# Variants of a minibinder against bacterial GlcNAc-PI de-N-acetylase

The target is bacterial GlcNAc-PI de-N-acetylase: MRHAGVKEPMRILALGAHPDDIEVGCGGTLIKYAENGHRIFLMVMTQGGAGGNVSVRRKEQERSAKLLQAEEVFWGGYRDTEVPLGRDLIQTVEEIVRKIDPHFIFVHYHDDTHQDHRHLAMSTITATRYTKNVLFYEGPTTQNFAPTVFVDIQQALDRKIQALEAHASQVQKTNIEGISIADLVRSSAHFRGIQGRVKTAEGFLPLRLFINIGV

Starting binder: MELYFFFFDDVSYFFFYYKDENGDNELFFMAKLSRNRDTGSYRLEIGAVLYKKDEPVDYFYAEETFYL

This is the structural model for those sequences.
């Protein structure tokens, strides 16, 4: 039994281009932060209209956010496939970063085959220039990802999968019948566990990461 | 013995899991093949871990970038 008094909870902001991106990349990490008393915020740039019905996908993201114990979901208001690269997106992200003043920010890695992921990642680098801890997560379209930071998610993996499965319209969208995105995510966790010398992990590349060795 | 194979756009995963009859030894093998559409290159990552009675006793990881 753990008796933890989190006197000063941290604020954790995760950014994703489309519904379910955040859960795939860092859902286990967010669950662990929430269960240790930290405050979770999500920002999703689009409602995923190219991949399904926007009202369905928005409701799925909100259901998943409850499972992650997220305090709020912010919406960027961009159309799927049309997340811009430039000042408009930077300002949109900056507004939320200023509002939340997060201790940690998680976002897509910038080398990615999906342009929305690349644009969000690059704009987030600029928008978070004053945030000490910014980490990149991976997804299925991420490239050249050699993570150096690992979070052991063995205790959170099942709940990560439950949060992902709240995106019911997306779970079975693979090229192979009977194999879901949840299967991919579970397998990826074992893959990164090998690198991290644990059973299952989420892997990250830091833009910046401060090691605190006490007060 | 379990075998999984996933495709998503330019990324393919291959997973192989083996557990012997006693359940004492488990082999977990994983491969990720990704294609860079901009360069035409492929990146293959391979990982494996051998467990004995739920304890990892050996690890392997390698990666390579190549063209077809």
């Amino acid at each position: 039994m753990r008796h933890a008094g989190v006197k000063e909870p941290m604020r954790i902001l995760a950014l994703g281009a489309h519904p379910d991106d955040i859960e795939v990349g860092c859902g286990g990490t967010l669950i662990k932060y929430a269960e240790n008393g930290h405050r979770i915020f999500l920002m999703v740039m689009t409602q995923g209209g190219a991949g399904g019905n926007v009202s369905v996908r928005r409701k799925e993201q909100e259901r998943s956010a409850k499972l992650l114990q997220a305090e709020e979901v912010f919406w960027g208001g961009y159309r799927d496939t049309e997340v811009p690269l430039g000042r408009d997106l930077i300002q949109t992200v900056e507004e939320i970063v200023r509002k939340i003043d997060p201790h940690f920010i998680f976002v897509h890695y910038h080398d990615d085959t999906h342009q929305d992921h690349r644009h969000l990642a690059m704009s987030t680098i600029t928008a978070t220039r004053y945030t000490k801890n910014v980490l990149f997560y991976e997804g299925p379209t991420t490239q050249n990802f050699a993570p150096t930071v690992f979070v052991d998610i063995q205790q959170a993996l099942d709940r990560k999968i439950q949060a992902l499965e709240a995106h019911a319209s997306q779970v079975q969208k693979t090229n192979i019948e009977g194999i879901s995105i949840a299967d991919l995510v579970r397998s990826s966790a074992h893959f990164r566990g090998i690198q991290g010398r644990v059973k299952t992990a989420e892997g990250f590349l830091p833009l910046r990461l401060f090691i605190n060795i006490g007060v | 013995m379990e075998l999984y194979f996933f495709f998503f756009d330019d990324v393919s995963y291959f997973f192989f899991y083996y557990k012997d009859e006693n359940g004492d030894n488990e082999l977990f093998f994983m491969a990720k093949l990704s294609r860079n559409r901009d360069t035409g290159s492929y990146r293959l990552e391979i990982g494996a871990v051998l467990y004995k009675k739920d304890e990892p006793v050996d690890y392997f990881y390698a990666e390579e970038t190549f063209y077809l």

Every structure and effect reported here is predicted by computation, not measured.

## p.Ser34Glu

If we introduce p.Ser34Glu, what we see is tighter predicted binding. Ser34, on the binder's third strand, has no consistent partner. Glu34 lies against target Gln143 and hydrogen-bonds to the backbone of target Asn144, so its extra reach probably pays off. Binder Arg43 also meets that asparagine, while binder Asp10 loses target Thr113. This mutant becomes the running best.

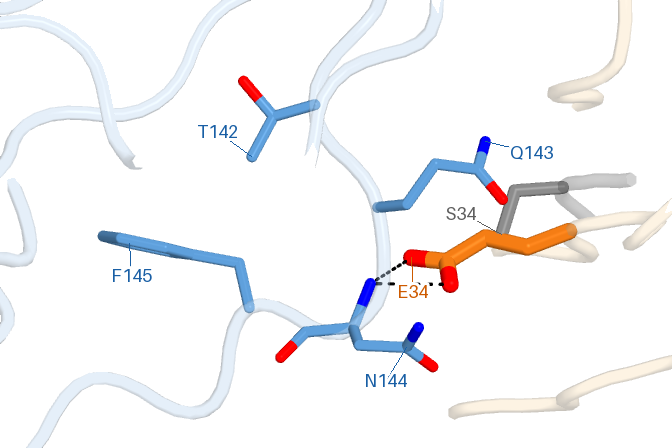
p.Ser34Glu beside target Thr142 to Phe145, with the old side chain gray, the new one orange and target residues blue. Dashes in these pictures mark polar contacts in a single prediction; a bond that most other predictions lack is treated as absent in the text.

## p.Glu34Lys/p.Tyr51Phe

If p.Glu34Lys/p.Tyr51Phe is made, the binder is predicted to bind worse. Lys34 trades the glutamate's contacts for hydrogen bonds to the target backbone at Gly139, Pro140 and Thr142. On strand 4, Phe51 keeps target Lys199 and adds its neighbors Arg197 and Val198. Giving up Glu34 may outweigh these additions, though either edit could be responsible. Neither is kept.

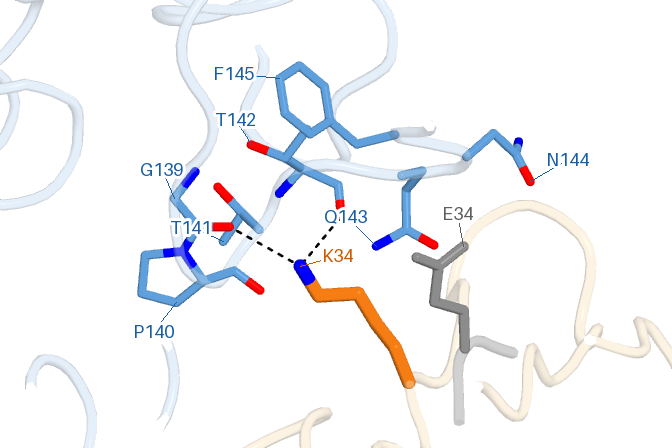
p.Glu34Lys with the target loop from Gly139 to Phe145.

## p.Phe8Leu/p.Tyr51Ile

For this binder, p.Phe8Leu/p.Tyr51Ile hinders predicted binding. Phe8, on strand 1, touches target Pro140, Thr174, Ile181 and Leu184, whereas the smaller leucine reaches only the proline. Ile51 still meets target Lys199. I suspect the lost aromatic packing at position 8, but the pair cannot prove it. Both edits are dropped.

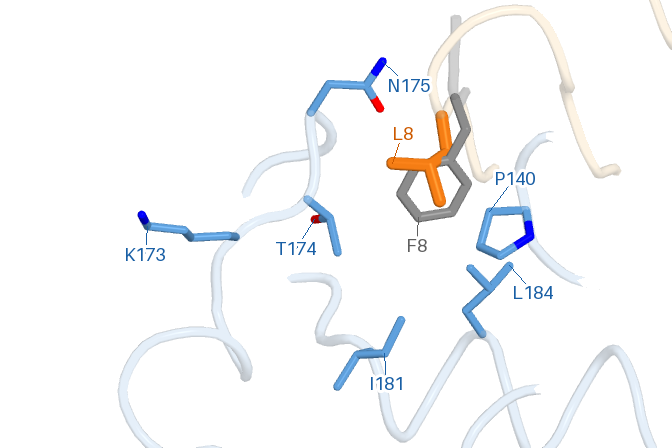
p.Phe8Leu among target residues including Pro140, Thr174, Ile181 and Leu184.

## p.Phe7Lys

The way I see it, p.Phe7Lys is a gain for predicted binding. This strand 1 position stops resting on target Ile176 and makes a backbone hydrogen bond to target Asn175. Binder Tyr4, Asp9 and Val11 also pick up target Ile179, Thr113 and Thr141, respectively. A backbone bond needs no lysine charge, so the benefit may come from how the strand settles. Lys7 joins Glu34 in the running best.

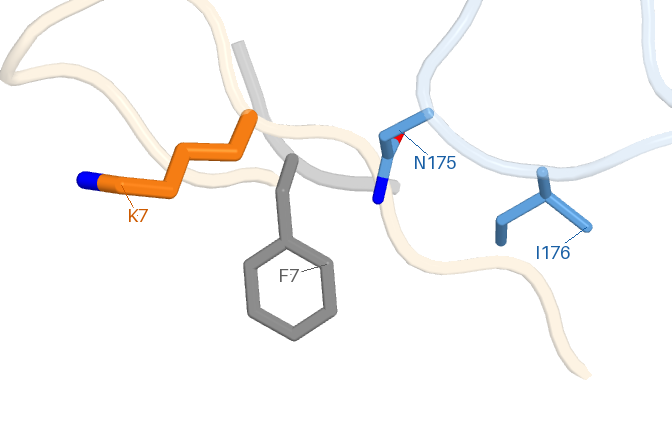
p.Phe7Lys next to target Asn175 and Ile176.

## p.Phe28Tyr/p.Arg43Leu

Relative to the running best, p.Phe28Tyr/p.Arg43Leu is predicted to be detrimental to binding. On strand 3, either ring at position 28 sits against target His190. On strand 4, Leu43 only grazes target Asn144, which the longer arginine reaches well. That is the visible loss, although the added hydroxyl may cost something too. Neither edit stays.

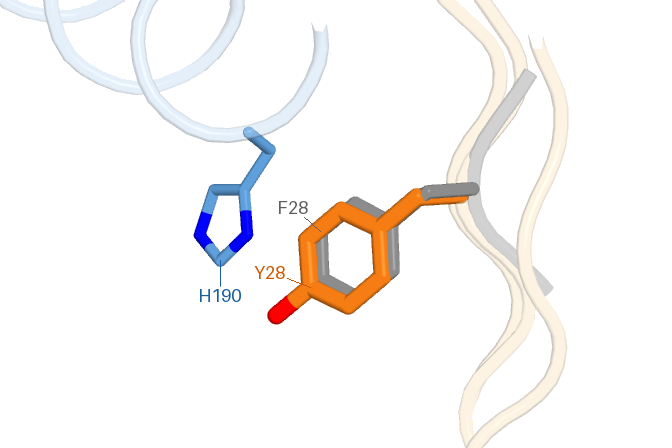
p.Phe28Tyr beside target His190.

## p.Val11Phe

Re: p.Val11Phe on this binder, it is predicted to bind far more loosely. Val11, on strand 2, fits against target Thr141, while the ring meets target Pro140 instead. Hydrogen bonds from binder Asp9 to target Thr113 and binder Tyr13 to the target Pro140 backbone disappear, suggesting that the bulk displaces its neighbors. Val11 stays.

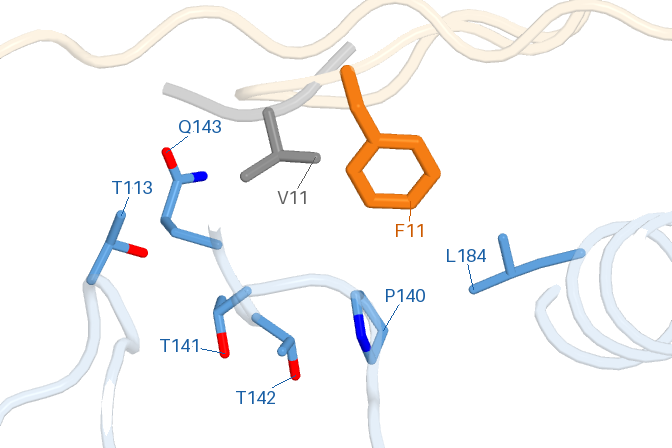
p.Val11Phe with target Thr113, Pro140 to Gln143, and Leu184.

## p.Phe28Tyr/p.Glu34Ser

If we introduce p.Phe28Tyr/p.Glu34Ser, we see much looser modelled binding. Tyr28 retains target His190, but Ser34 lets go of target Gln143 and Asn144. Because glutamate beats serine here as a single edit, the reversal probably explains part of the drop. The running best is unchanged.

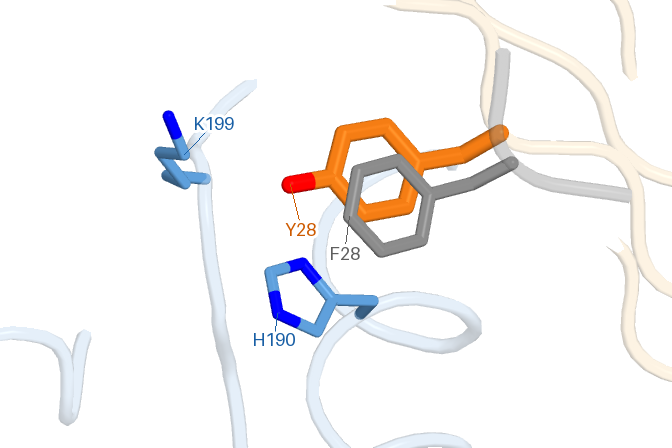
p.Phe28Tyr with target His190 and Lys199.

## p.Phe5Glu

If p.Phe5Glu is made, the binder is expected to bind worse. Phe5, on strand 1, covers target Ile176, and Glu5 exchanges that for a backbone hydrogen bond to target Asn175. A similar trade helps at position 7, but with that ring already gone, removing this one may leave the hydrophobic isoleucine exposed. Phe5 is retained.

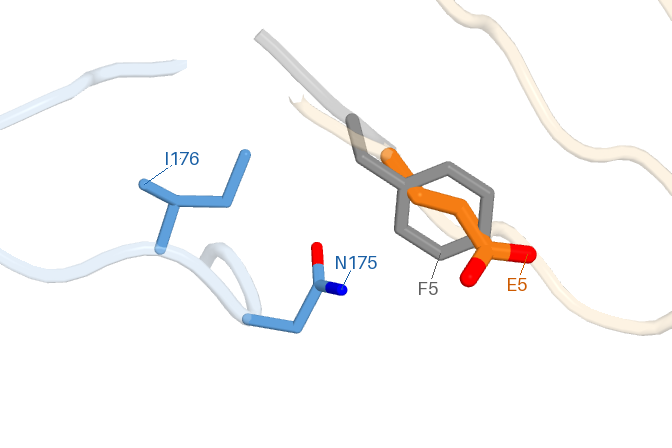
p.Phe5Glu near target Asn175 and Ile176.

## p.Tyr13Phe

For this binder, p.Tyr13Phe is roughly binding-neutral in the prediction. Removing the hydroxyl on strand 2 costs a hydrogen bond to the target Pro140 backbone, yet the ring still lies against target Pro140 and Leu184. The packing seems to be what matters. With no clear gain, the running best keeps Tyr13.

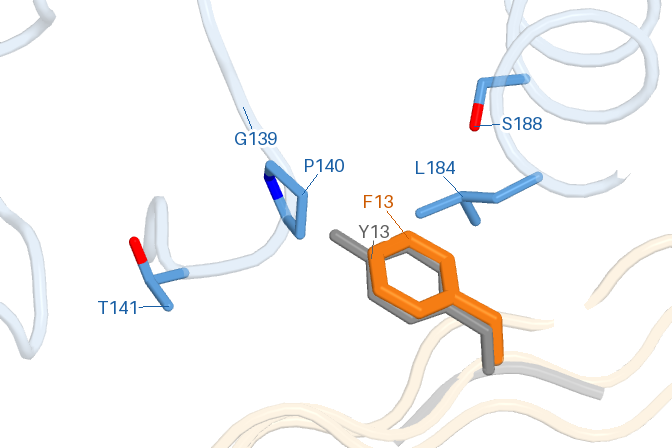
p.Tyr13Phe with target Gly139 to Thr141, Leu184 and Ser188.

## p.Phe28Tyr/p.Tyr59Phe

As I read it, p.Phe28Tyr/p.Tyr59Phe is a loss for computed binding. Tyr28 again keeps target His190. On strand 5, Phe59 holds target Arg197 but loses the tyrosine's contact with target Ile194. Every mutant carrying Tyr28 fares worse, but it never appears alone, so the blame cannot be assigned. Both edits are set aside.

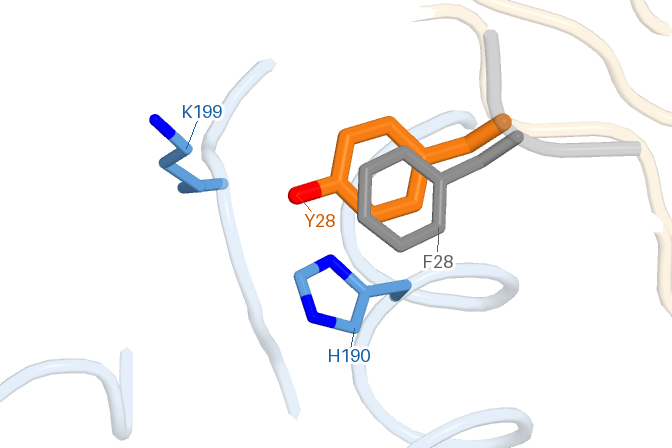
p.Phe28Tyr alongside target His190 and Lys199.

## p.Gly47Thr/p.Tyr61Gln

Against the running best, p.Gly47Thr/p.Tyr61Gln is predicted to be strongly detrimental to binding. Gly47, on strand 4, only brushes target Phe191 and Ile194, while threonine presses against the phenylalanine. On strand 5, Gln61 touches target Ile194 in place of the tyrosine's partners, target Phe191 and Gln195. The salt bridge from binder Glu45 to target Arg192 also goes. Adding bulk while removing a ring may unseat this target helix. Neither edit is kept.

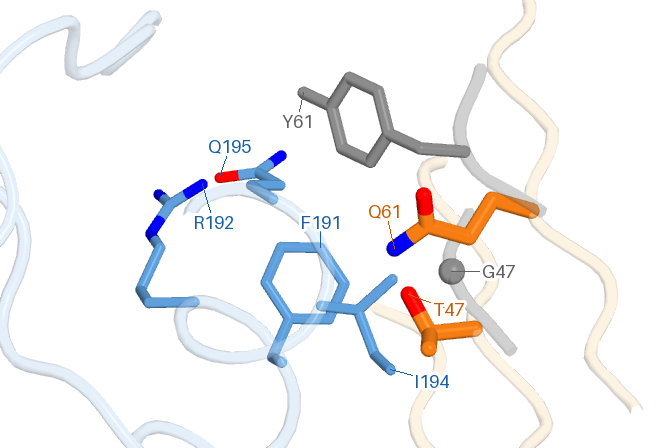
p.Gly47Thr/p.Tyr61Gln with target Phe191, Arg192, Ile194 and Gln195.

## p.Val11Gln

Re: p.Val11Gln, the prediction is looser binding. Gln11 leaves target Thr141 and hydrogen-bonds to the target backbone at Gly139, Pro140 and Thr142. As with phenylalanine here, binder Asp9 and Tyr13 lose their hydrogen bonds to the target. A larger side chain seems disruptive even when it finds polar partners, and valine remains.

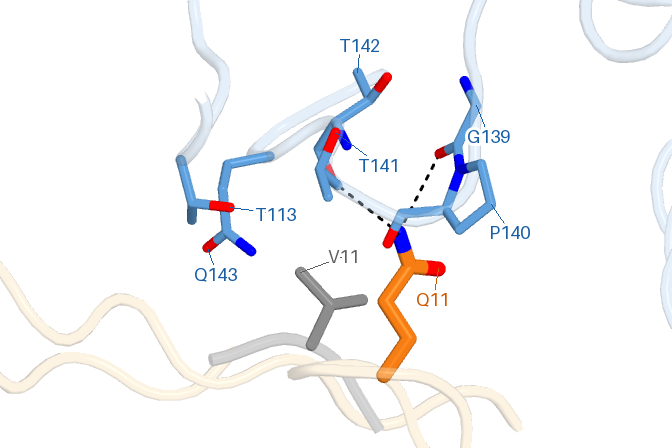
p.Val11Gln with target Thr113 and Gly139 to Gln143.

## p.Phe8Met/p.Val11Ile

If we introduce p.Phe8Met/p.Val11Ile, we see looser predicted binding. Met8 touches target Pro140 and Thr141 but misses Ile181 and Leu184 on the target helix. Ile11 keeps target Thr141 and adds target Gln143. Like leucine, methionine fails to span loop and helix from position 8, a plausible cause that this pair does not isolate. Both edits are dropped.

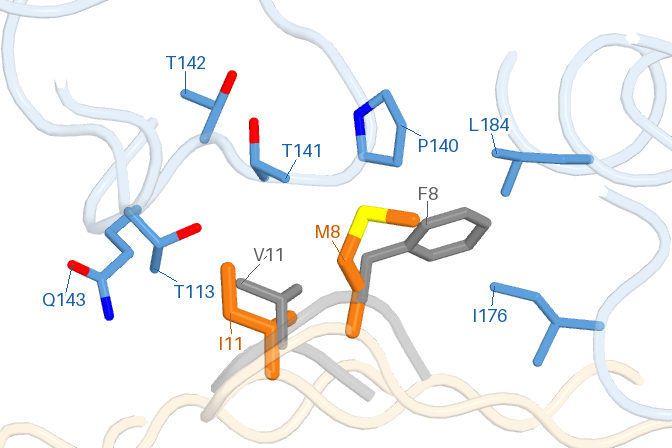
p.Phe8Met/p.Val11Ile among target residues including Pro140, Thr141, Gln143 and Leu184.

## p.Phe6Glu

If p.Phe6Glu is made, the binder is predicted to bind far worse. Phe6, on strand 1, contacts target Thr174, Ile179, Asp183 and Leu184. Glu6 gains a hydrogen bond to target Ser187, but abandons the hydrophobic partners and puts a negative charge beside target Asp183. Repulsion and lost packing probably both contribute. The edit is not carried forward.

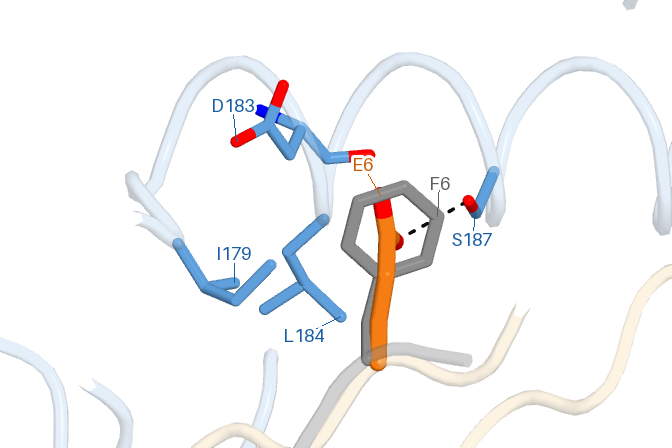
p.Phe6Glu with target Ile179, Asp183, Leu184 and Ser187, the old binder overlaid on the new pose.

## p.Asp9Asn/p.Tyr59Phe

For this binder, p.Asp9Asn/p.Tyr59Phe greatly hinders predicted binding. Asp9, in a binder loop, hydrogen-bonds to target Thr113, whereas neutral Asn9 loses that bond and merely skims target Asn175. Phe59 again loses target Ile194. The carboxylate, a stronger acceptor than the amide, may anchor the loop, though neither edit is tested alone. Neither stays.

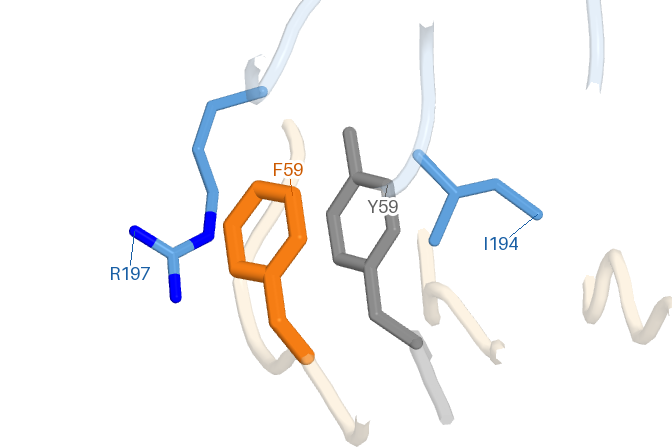
p.Tyr59Phe beside target Ile194 and Arg197.

## p.Phe6Val/p.Pro56Met

The way I see it, p.Phe6Val/p.Pro56Met is a large gain for predicted binding. Val6 keeps hydrophobic target Ile179 and Leu184 while shedding polar target Thr174 and Asp183. On strand 5, Pro56 has no regular partner, but the longer Met56 reaches target Arg197. Binder Glu26 also gains a salt bridge to target Lys199, and binder Phe28 meets target Phe191. The sheet may sit better overall, with either edit or both responsible. Both are kept.

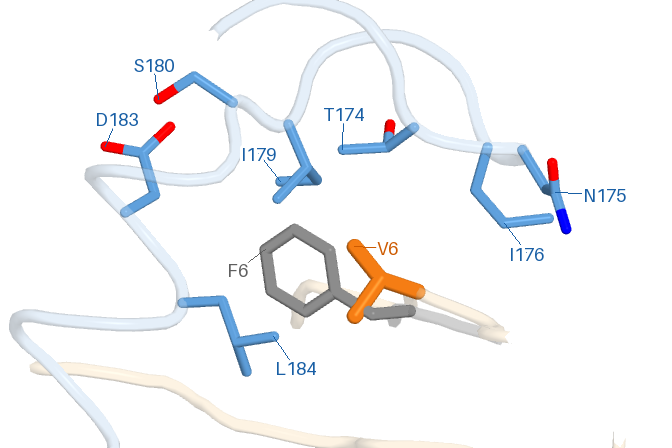
p.Phe6Val among target residues including Thr174, Ile179, Asp183 and Leu184.

## p.Phe6Val/p.Phe7Lys/p.Ser34Glu/p.Pro56Met

These edits together give the overall best design, which has a confidently modelled interface and is predicted to bind far better than the start.

Final binder: MELYFVKFDDVSYFFFYYKDENGDNELFFMAKLERNRDTGSYRLEIGAVLYKKDEMVDYFYAEETFYL

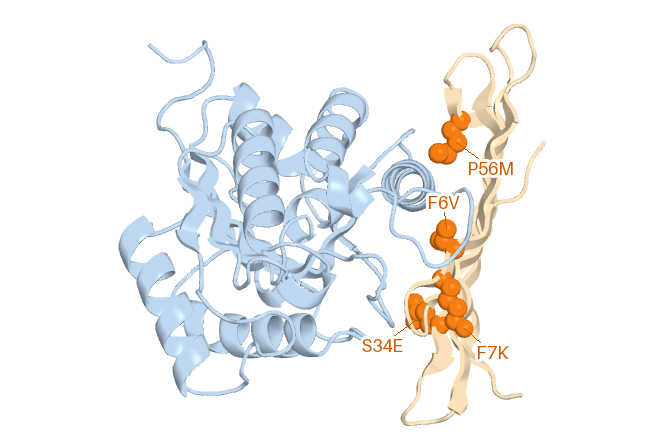
The final complex, target pale blue and binder pale orange, with side chains that differ from the start as orange spheres.

The predictions favor hydrophobic binder side chains against target Pro140 and Ile176 to Leu184: rings at positions 5, 8 and 13, a compact valine at 11, and a nonpolar residue at 6. Position 13 can spare its hydroxyl, and position 7 does better with lysine than phenylalanine. At the target's polar loops, they favor binder Glu34 reaching target Asn144 and probably binder Asp9 bonding to target Thr113.

Along target His190 to Lys199, the favored binder set is Phe28, Gly47, Tyr51, Met56, Tyr59 and Tyr61, although that evidence comes entirely from paired edits. The predictions argue against an acid beside target Asp183, bulky replacements for binder Val11, and giving up hydrophobic packing at binder position 5 or 6 for a hydrogen bond.